# Side-chain recognition between a minibinder and an ArsR regulator

The target was an ArsR family transcriptional regulator from Rathayibacter, or possibly one domain of it. Its binding site was a largely helical surface, where leucine, valine and phenylalanine side chains lay among charged neighbours.

Target sequence: MGMPADPLGFPGEFERAVDVLGNKVRVAVLLRLRKRGPSTPVRLAEQLGVSRISVRKHLLALEKLGIVDVDVPRSETDVRKRHFSINDAALAAVLDTVQTLAADSGDRES

Starting binder, 63 residues: DDDDEKILLNMIDKFNKILKEIMKEIKENGGNSDFFKKLKLSKEEVEFLKEIGKFLESIVKPQ

Nothing was measured at the bench: all structures and effects on binding were computed. At each step, a script edited the best design so far, called the parent. Target residues are labelled as such, and all others belong to the binder.

## Helix 1 and the loops around helix 2

Step 1 made the loop edits G31->L/L41->S. G31 had grazed target P11, while L41 had rested on target L101 and S105. The pair lowered predicted affinity, and the parent stood. The variant could not be placed reliably on the target. Losing the nonpolar contact of L41 was a plausible cause, although neither edit was tested alone.

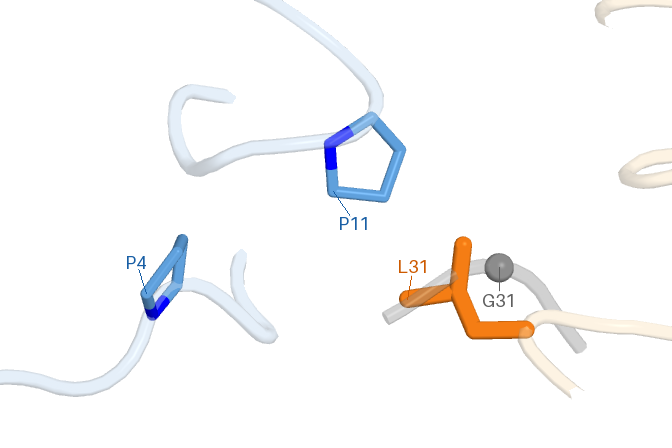
G31->L near target P4 and P11, with the variant overlaid on the parent's pose, the old residue gray, the new one orange and target residues blue. Here and below, any dashes link polar atoms that lie close in one sampled model; a bond that most other predictions lack is treated as absent in the text.

Step 2 made L19->F in helix 1, where leucine had lain against target F14 and V18. The predicted binding call was no real change, and the edit was not kept. Phenylalanine retained those partners and also reached target A17 and L101, but the wider contact brought no evident benefit.

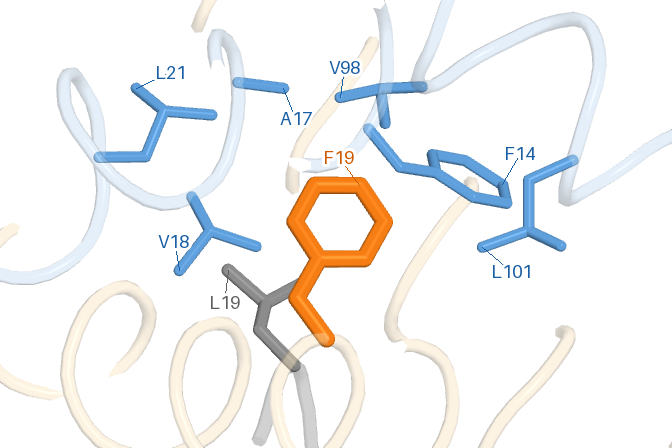
L19->F among target F14, A17, V18 and L101.

Step 3 made S33->E at a helix 2 position without lasting target contact. The edit left modelled affinity about level and was set aside. Glutamate found no steady partner either, which probably explained why its charge mattered little.

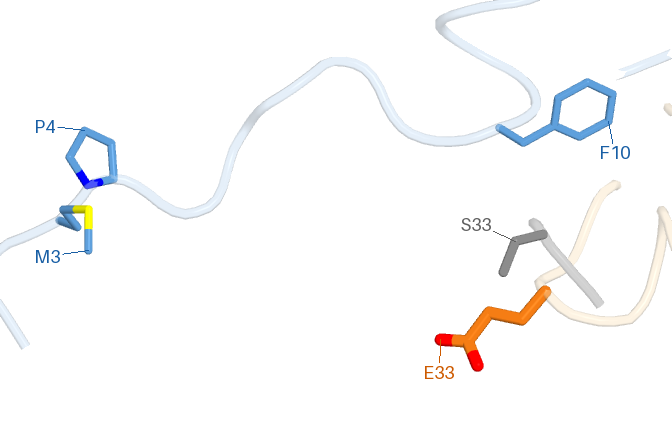
S33->E with target M3, P4 and F10.

## Helix 3 and the binder's loops

Step 4 made N32->Y/E57->N. Loop residue N32 had brushed target P4, and E57 in helix 3 had leaned on target L95. The outcome was a predicted loss of binding, and both edits were dropped. No dependable pose emerged, so the cause remained open: tyrosine might have crowded the loop, or the shorter asparagine might have missed target L95.

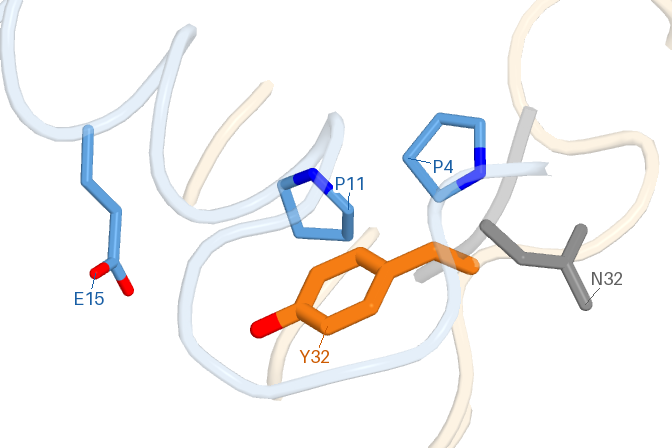
N32->Y overlaid on the parent's pose, with target P4, P11 and E15.

Step 5 made P62->A in the tail, where proline had only skimmed target R34. In summary, this was a neutral change in the prediction, and proline stayed. Alanine met target R34 just as lightly, suggesting that this parent depended little on the rigid ring.

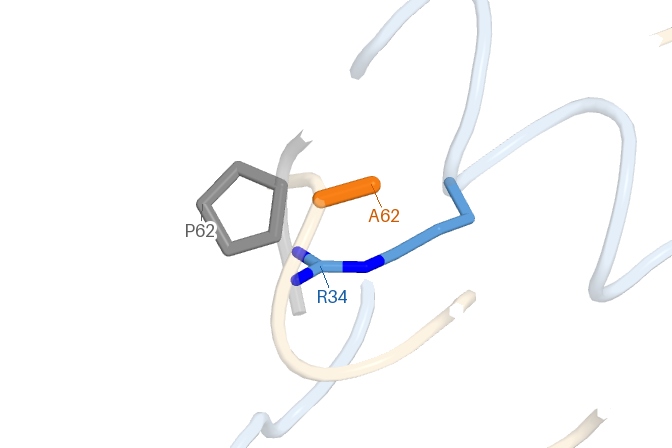
P62->A beside target R34.

Step 6 made L39->V/G53->S. Loop residue L39 had lightly touched target L101 and S105, and G53 in helix 3 had grazed target L95, V98 and Q99. Together the edits raised predicted affinity and gave a new parent. The backbones of V39 and nearby K37 now hydrogen-bonded to target R108, while S53 remained as loosely engaged as glycine. The loop may have settled more favourably, or serine may have steadied the helix; the effects were not separated.

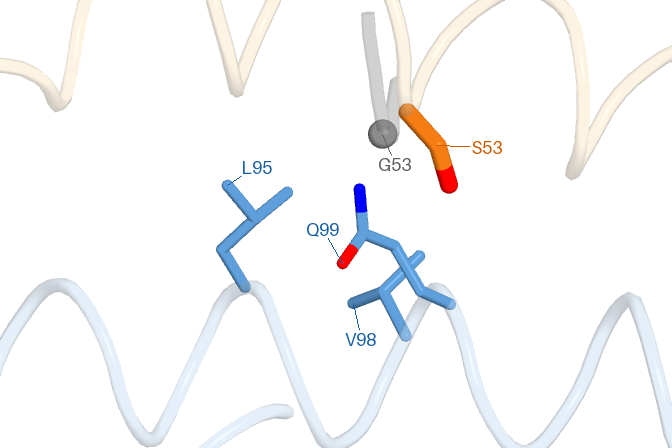
G53->S facing target L95, V98 and Q99.

## The nonpolar faces of the helices

Step 7 applied L19->F to this parent, whose leucine still met target F14 and V18. The computed binding call was a loss, so leucine remained. The ring reached target L101, while I22 lost contact with that residue. The larger side chain seemed to compete with a neighbour for the same surface.

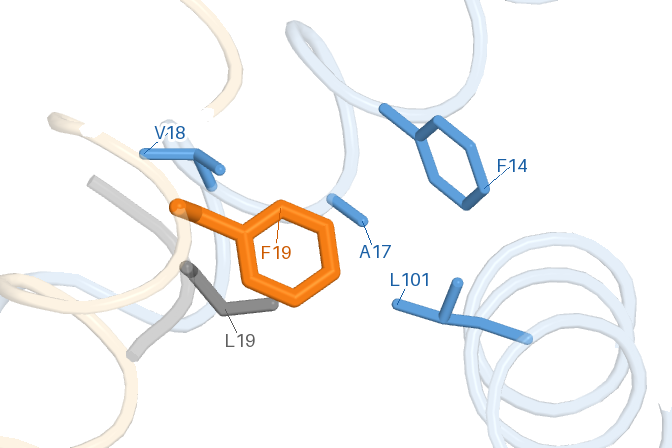
L19->F with target F14, A17, V18 and L101.

Step 8 made E5->A/I12->K/F36->Y. E5 had touched target L31 and formed a salt bridge with target R32, and I12 had lain against target K24 and V27. F36 had nestled among target F10, F14 and L101, its backbone bonded to target R108. The combination severely compromised predicted affinity and was discarded. No trustworthy pose remained. A lost salt bridge, a positive charge beside target K24 and a hydroxyl in a nonpolar cluster could each have contributed.

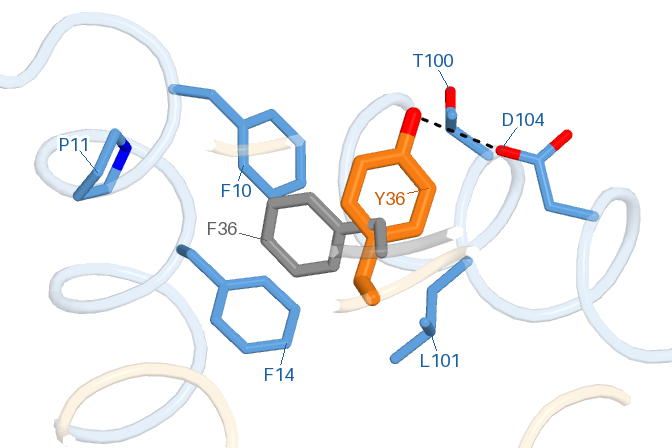
F36->Y with target F10, F14, L101 and D104.

Step 9 made L56->V/K61->R. L56 in helix 3 had contacted target L21 and L95, while K61 in the tail had brushed target R34. The outcome was a loss of modelled binding, and the parent stayed. Valine kept the same partners, and arginine had no steady one. A shorter, beta-branched residue may have suited the helix less well, but the contacts did not settle the cause.

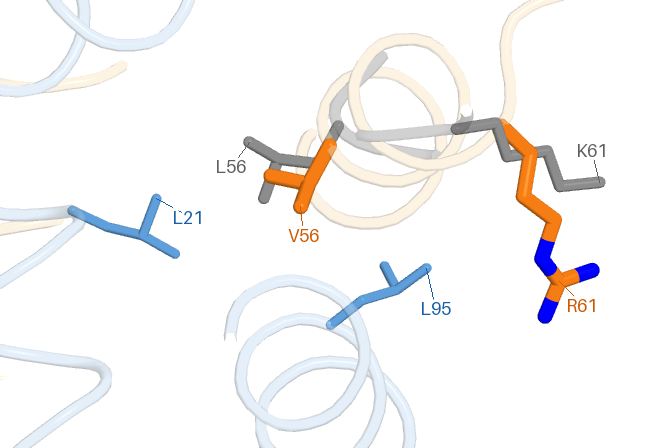
L56->V/K61->R, shown with target L21 and L95.

Step 10 made V60->L at the end of helix 3. Valine had rested on target L91 and L95, with a backbone hydrogen bond to target R34. The prediction amounted to an improvement, and the edit was carried forward. Leucine kept that bond but lay against target L30 and L31, while K61 now touched target L95 and formed a salt bridge with target D96. The longer side chain apparently reseated the end of the binder, bringing its neighbour into play.

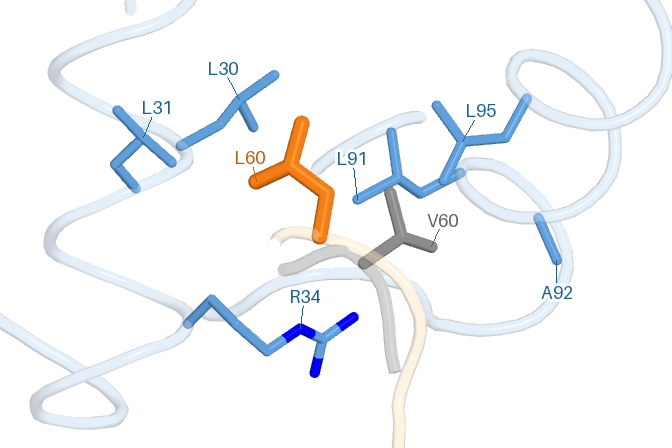
V60->L among target L30, L31, R34, L91 and L95.

## Around target F14 and G22

Step 11 made L19->F/G31->M. L19 had touched target F14 and V18, whereas G31 had no regular partner. The pair sharply lowered predicted affinity and was rejected. Phenylalanine kept leucine's partners and methionine reached target P11, but M23 lost target F14 and L9 lost target L31. Helix 1 may therefore have been unsettled along much of its length.

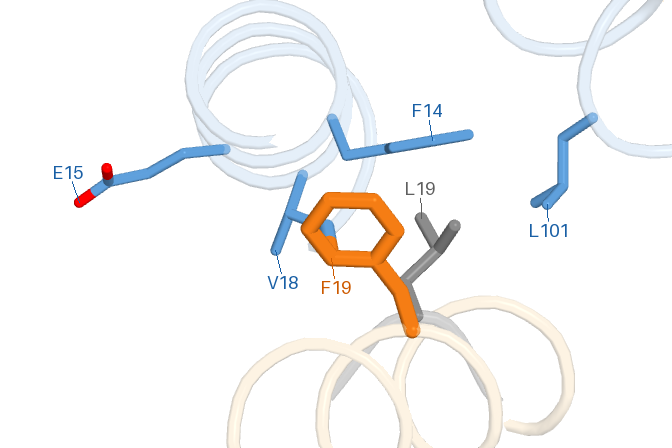
L19->F near target F14, E15, V18 and L101.

Step 12 made L19->F alone, again replacing the leucine against target F14 and V18. The predicted binding call was a loss, and the parent was retained. The ring added target A17, V98 and L101, yet distant K61 lost its hold on target L95 and D96. Extra bulk here seemed to shift packing elsewhere, harmlessly in the starting design but at a cost in later parents.

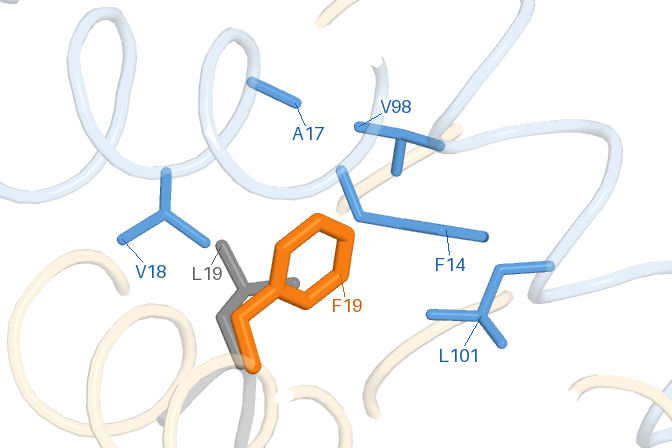
L19->F amid target F14, A17, V18, V98 and L101.

Step 13 made F35->W in helix 2, where phenylalanine had made no sustained target contact. The edit spared predicted affinity without improving it and was not adopted. Tryptophan reached target F14 and L101 as F36 lost target L101, which suggested an even trade.

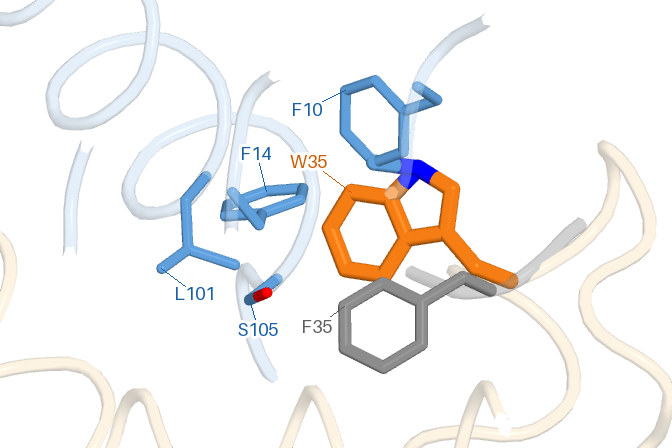
F35->W with target F10, F14, L101 and S105.

Step 14 made I26->L/G31->M/N32->T. I26 in helix 1 had rested on target F14, and neither loop residue had a steady partner. The outcome was a predicted gain in binding, and all three edits entered the parent. Leucine stayed on target F14, methionine lay against target P11, and threonine grazed that same proline. Covering its nonpolar ring may have helped, although no edit was isolated and the methionine contact had also appeared in step 11.

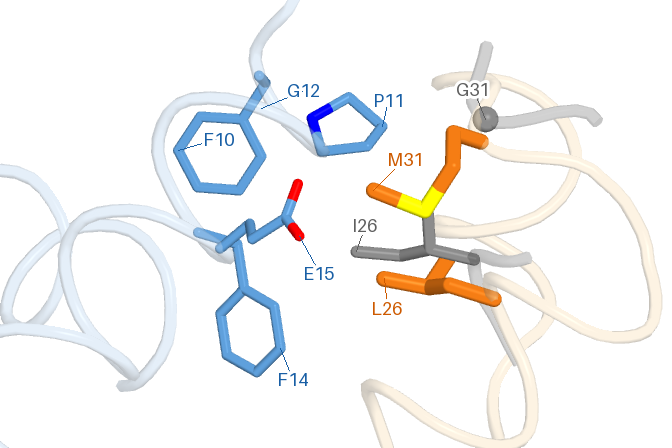
I26->L/G31->M near target F10, P11, F14 and E15.

Step 15 made N16->T in helix 1, where asparagine had sat against target G22 and hydrogen-bonded to its backbone. The computed result was a neutral change, and asparagine stayed. Threonine reproduced both interactions, so either small polar side chain seemed able to serve the backbone left accessible by glycine.

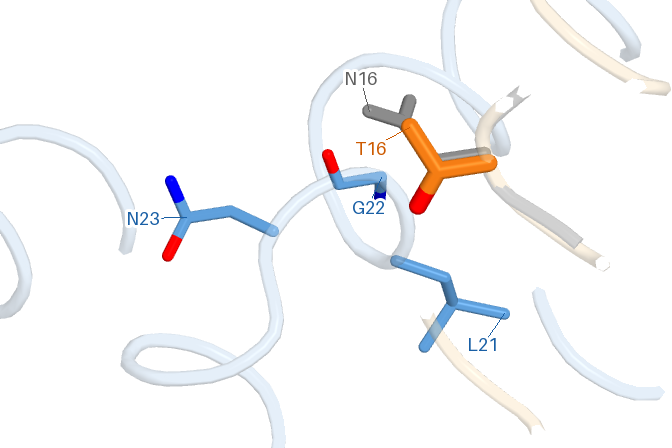
N16->T beside target L21, G22 and N23.

## Along the target's C-terminal helix

Step 16 made F36->K/E47->H. F36 had occupied the cluster of target F10, F14 and L101, with its backbone bonded to target R108. E47 in helix 3 had lain near the like charge of target E109. These edits lowered modelled affinity and were dropped. Lysine left the cluster for a salt bridge with target D104, and histidine found no lasting partner. Better charge pairing probably could not repay the lost aromatic packing and backbone bond.

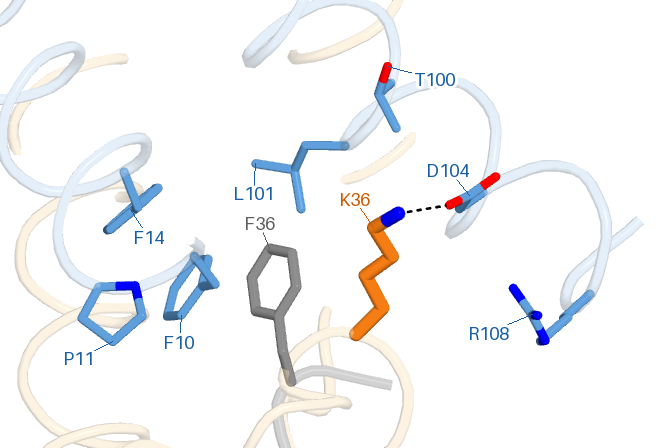
F36->K with target F10, F14, L101, D104 and R108.

Step 17 made K61->I/P62->N. K61 had touched target L95 and paired with target D96, while P62 by now rested on target R34 and D88. The predicted binding call was a loss, leaving the parent unchanged. Isoleucine met target L91, A92 and L95 but could form no salt bridge, and asparagine made no steady contact. Either the missing charge or the missing proline could have been responsible.

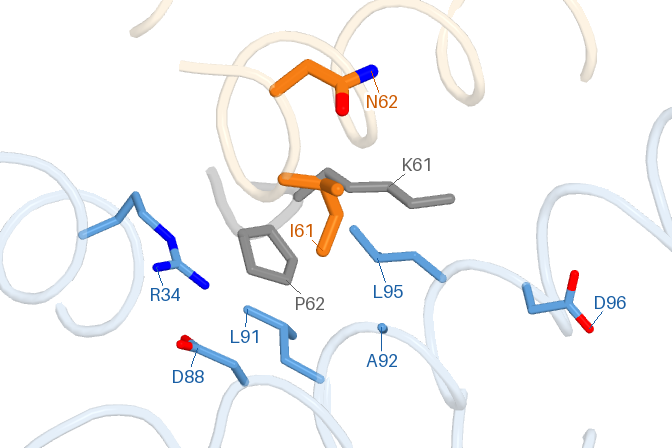
K61->I/P62->N with target R34, D88, L91, A92, L95 and D96.

Step 18 made L49->W in helix 3, where leucine had fitted against target L101 and A102. The edit greatly compromised predicted affinity and was discarded. Tryptophan kept those partners and hydrogen-bonded to the backbone of target V98. However, D2 lost its salt bridge with target K35, L9 left target L31, and M31 moved from target P11 to target F10. The bulky indole may have acted as a wedge, displacing remote parts of the binder.

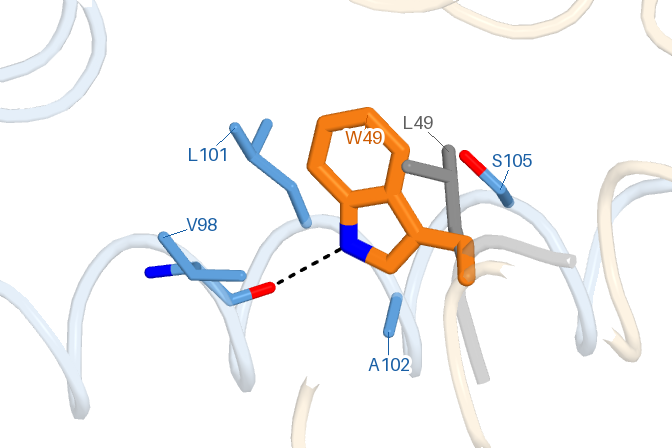
L49->W against target V98, L101, A102 and S105.

Step 19 made K61->R, replacing the lysine that had lain on target L95 and paired with target D96. The outcome was a gain in predicted binding, and the edit was kept. Arginine preserved both interactions and hydrogen-bonded to the backbone of target A92, while its own backbone bonded to target R34. The guanidinium group probably suited a site offering both a carboxylate and a carbonyl. In step 9 it had lacked these partners, perhaps because V60->L had not yet repositioned the tail.

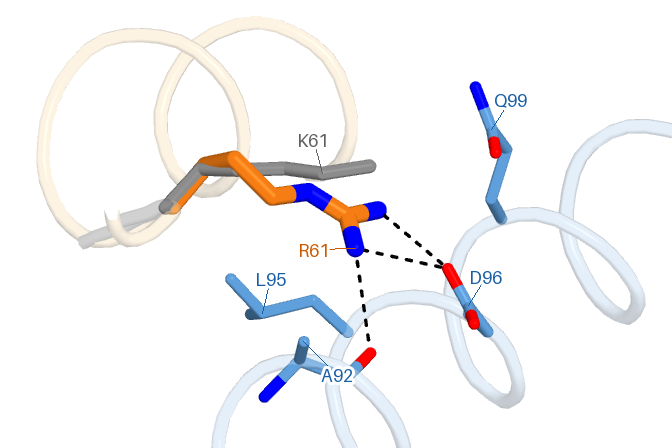
K61->R with target A92, L95, D96 and Q99.

## The interface as a whole

The best design came from step 19 and carried I26->L/G31->M/N32->T/L39->V/G53->S/V60->L/K61->R. It was predicted to bind far better than the starting design, with a confidently modelled interface.

Final binder: DDDDEKILLNMIDKFNKILKEIMKELKENGMTSDFFKKVKLSKEEVEFLKEISKFLESILRPQ

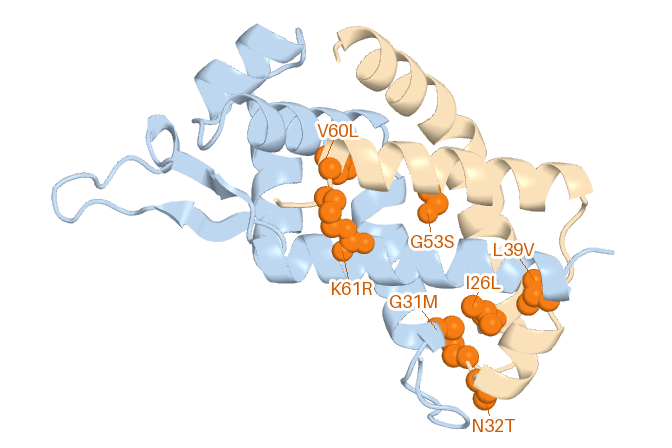
The final complex, with the target pale blue, the binder pale orange and side chains that differed from the start as orange spheres.

The predictions favoured medium-sized aliphatic side chains along the helices: L9 and I12 near target V27, L19, I22 and L26 around target F14, L49 on target L101, and L56 on target V98. Leucine was preferred to valine at position 60, where it reached target L30 and L31. Combined edits gave less direct support for phenylalanine at 36 in the aromatic cluster and methionine at 31 over target P11.

Among polar groups, the predictions favoured arginine at 61 beside target D96, with L60 in place, and accepted asparagine or threonine at 16 against target G22. They disfavoured aromatic bulk at 19 and especially 49, even when it added local contacts. Combinations that put charged or more polar residues at 12, 36 or 41, shortened L56, or removed both the charge at 61 and the proline at 62 also fared poorly. Overall, the predictions favoured side chains that reached new target surface while leaving the nonpolar core of the interface seated.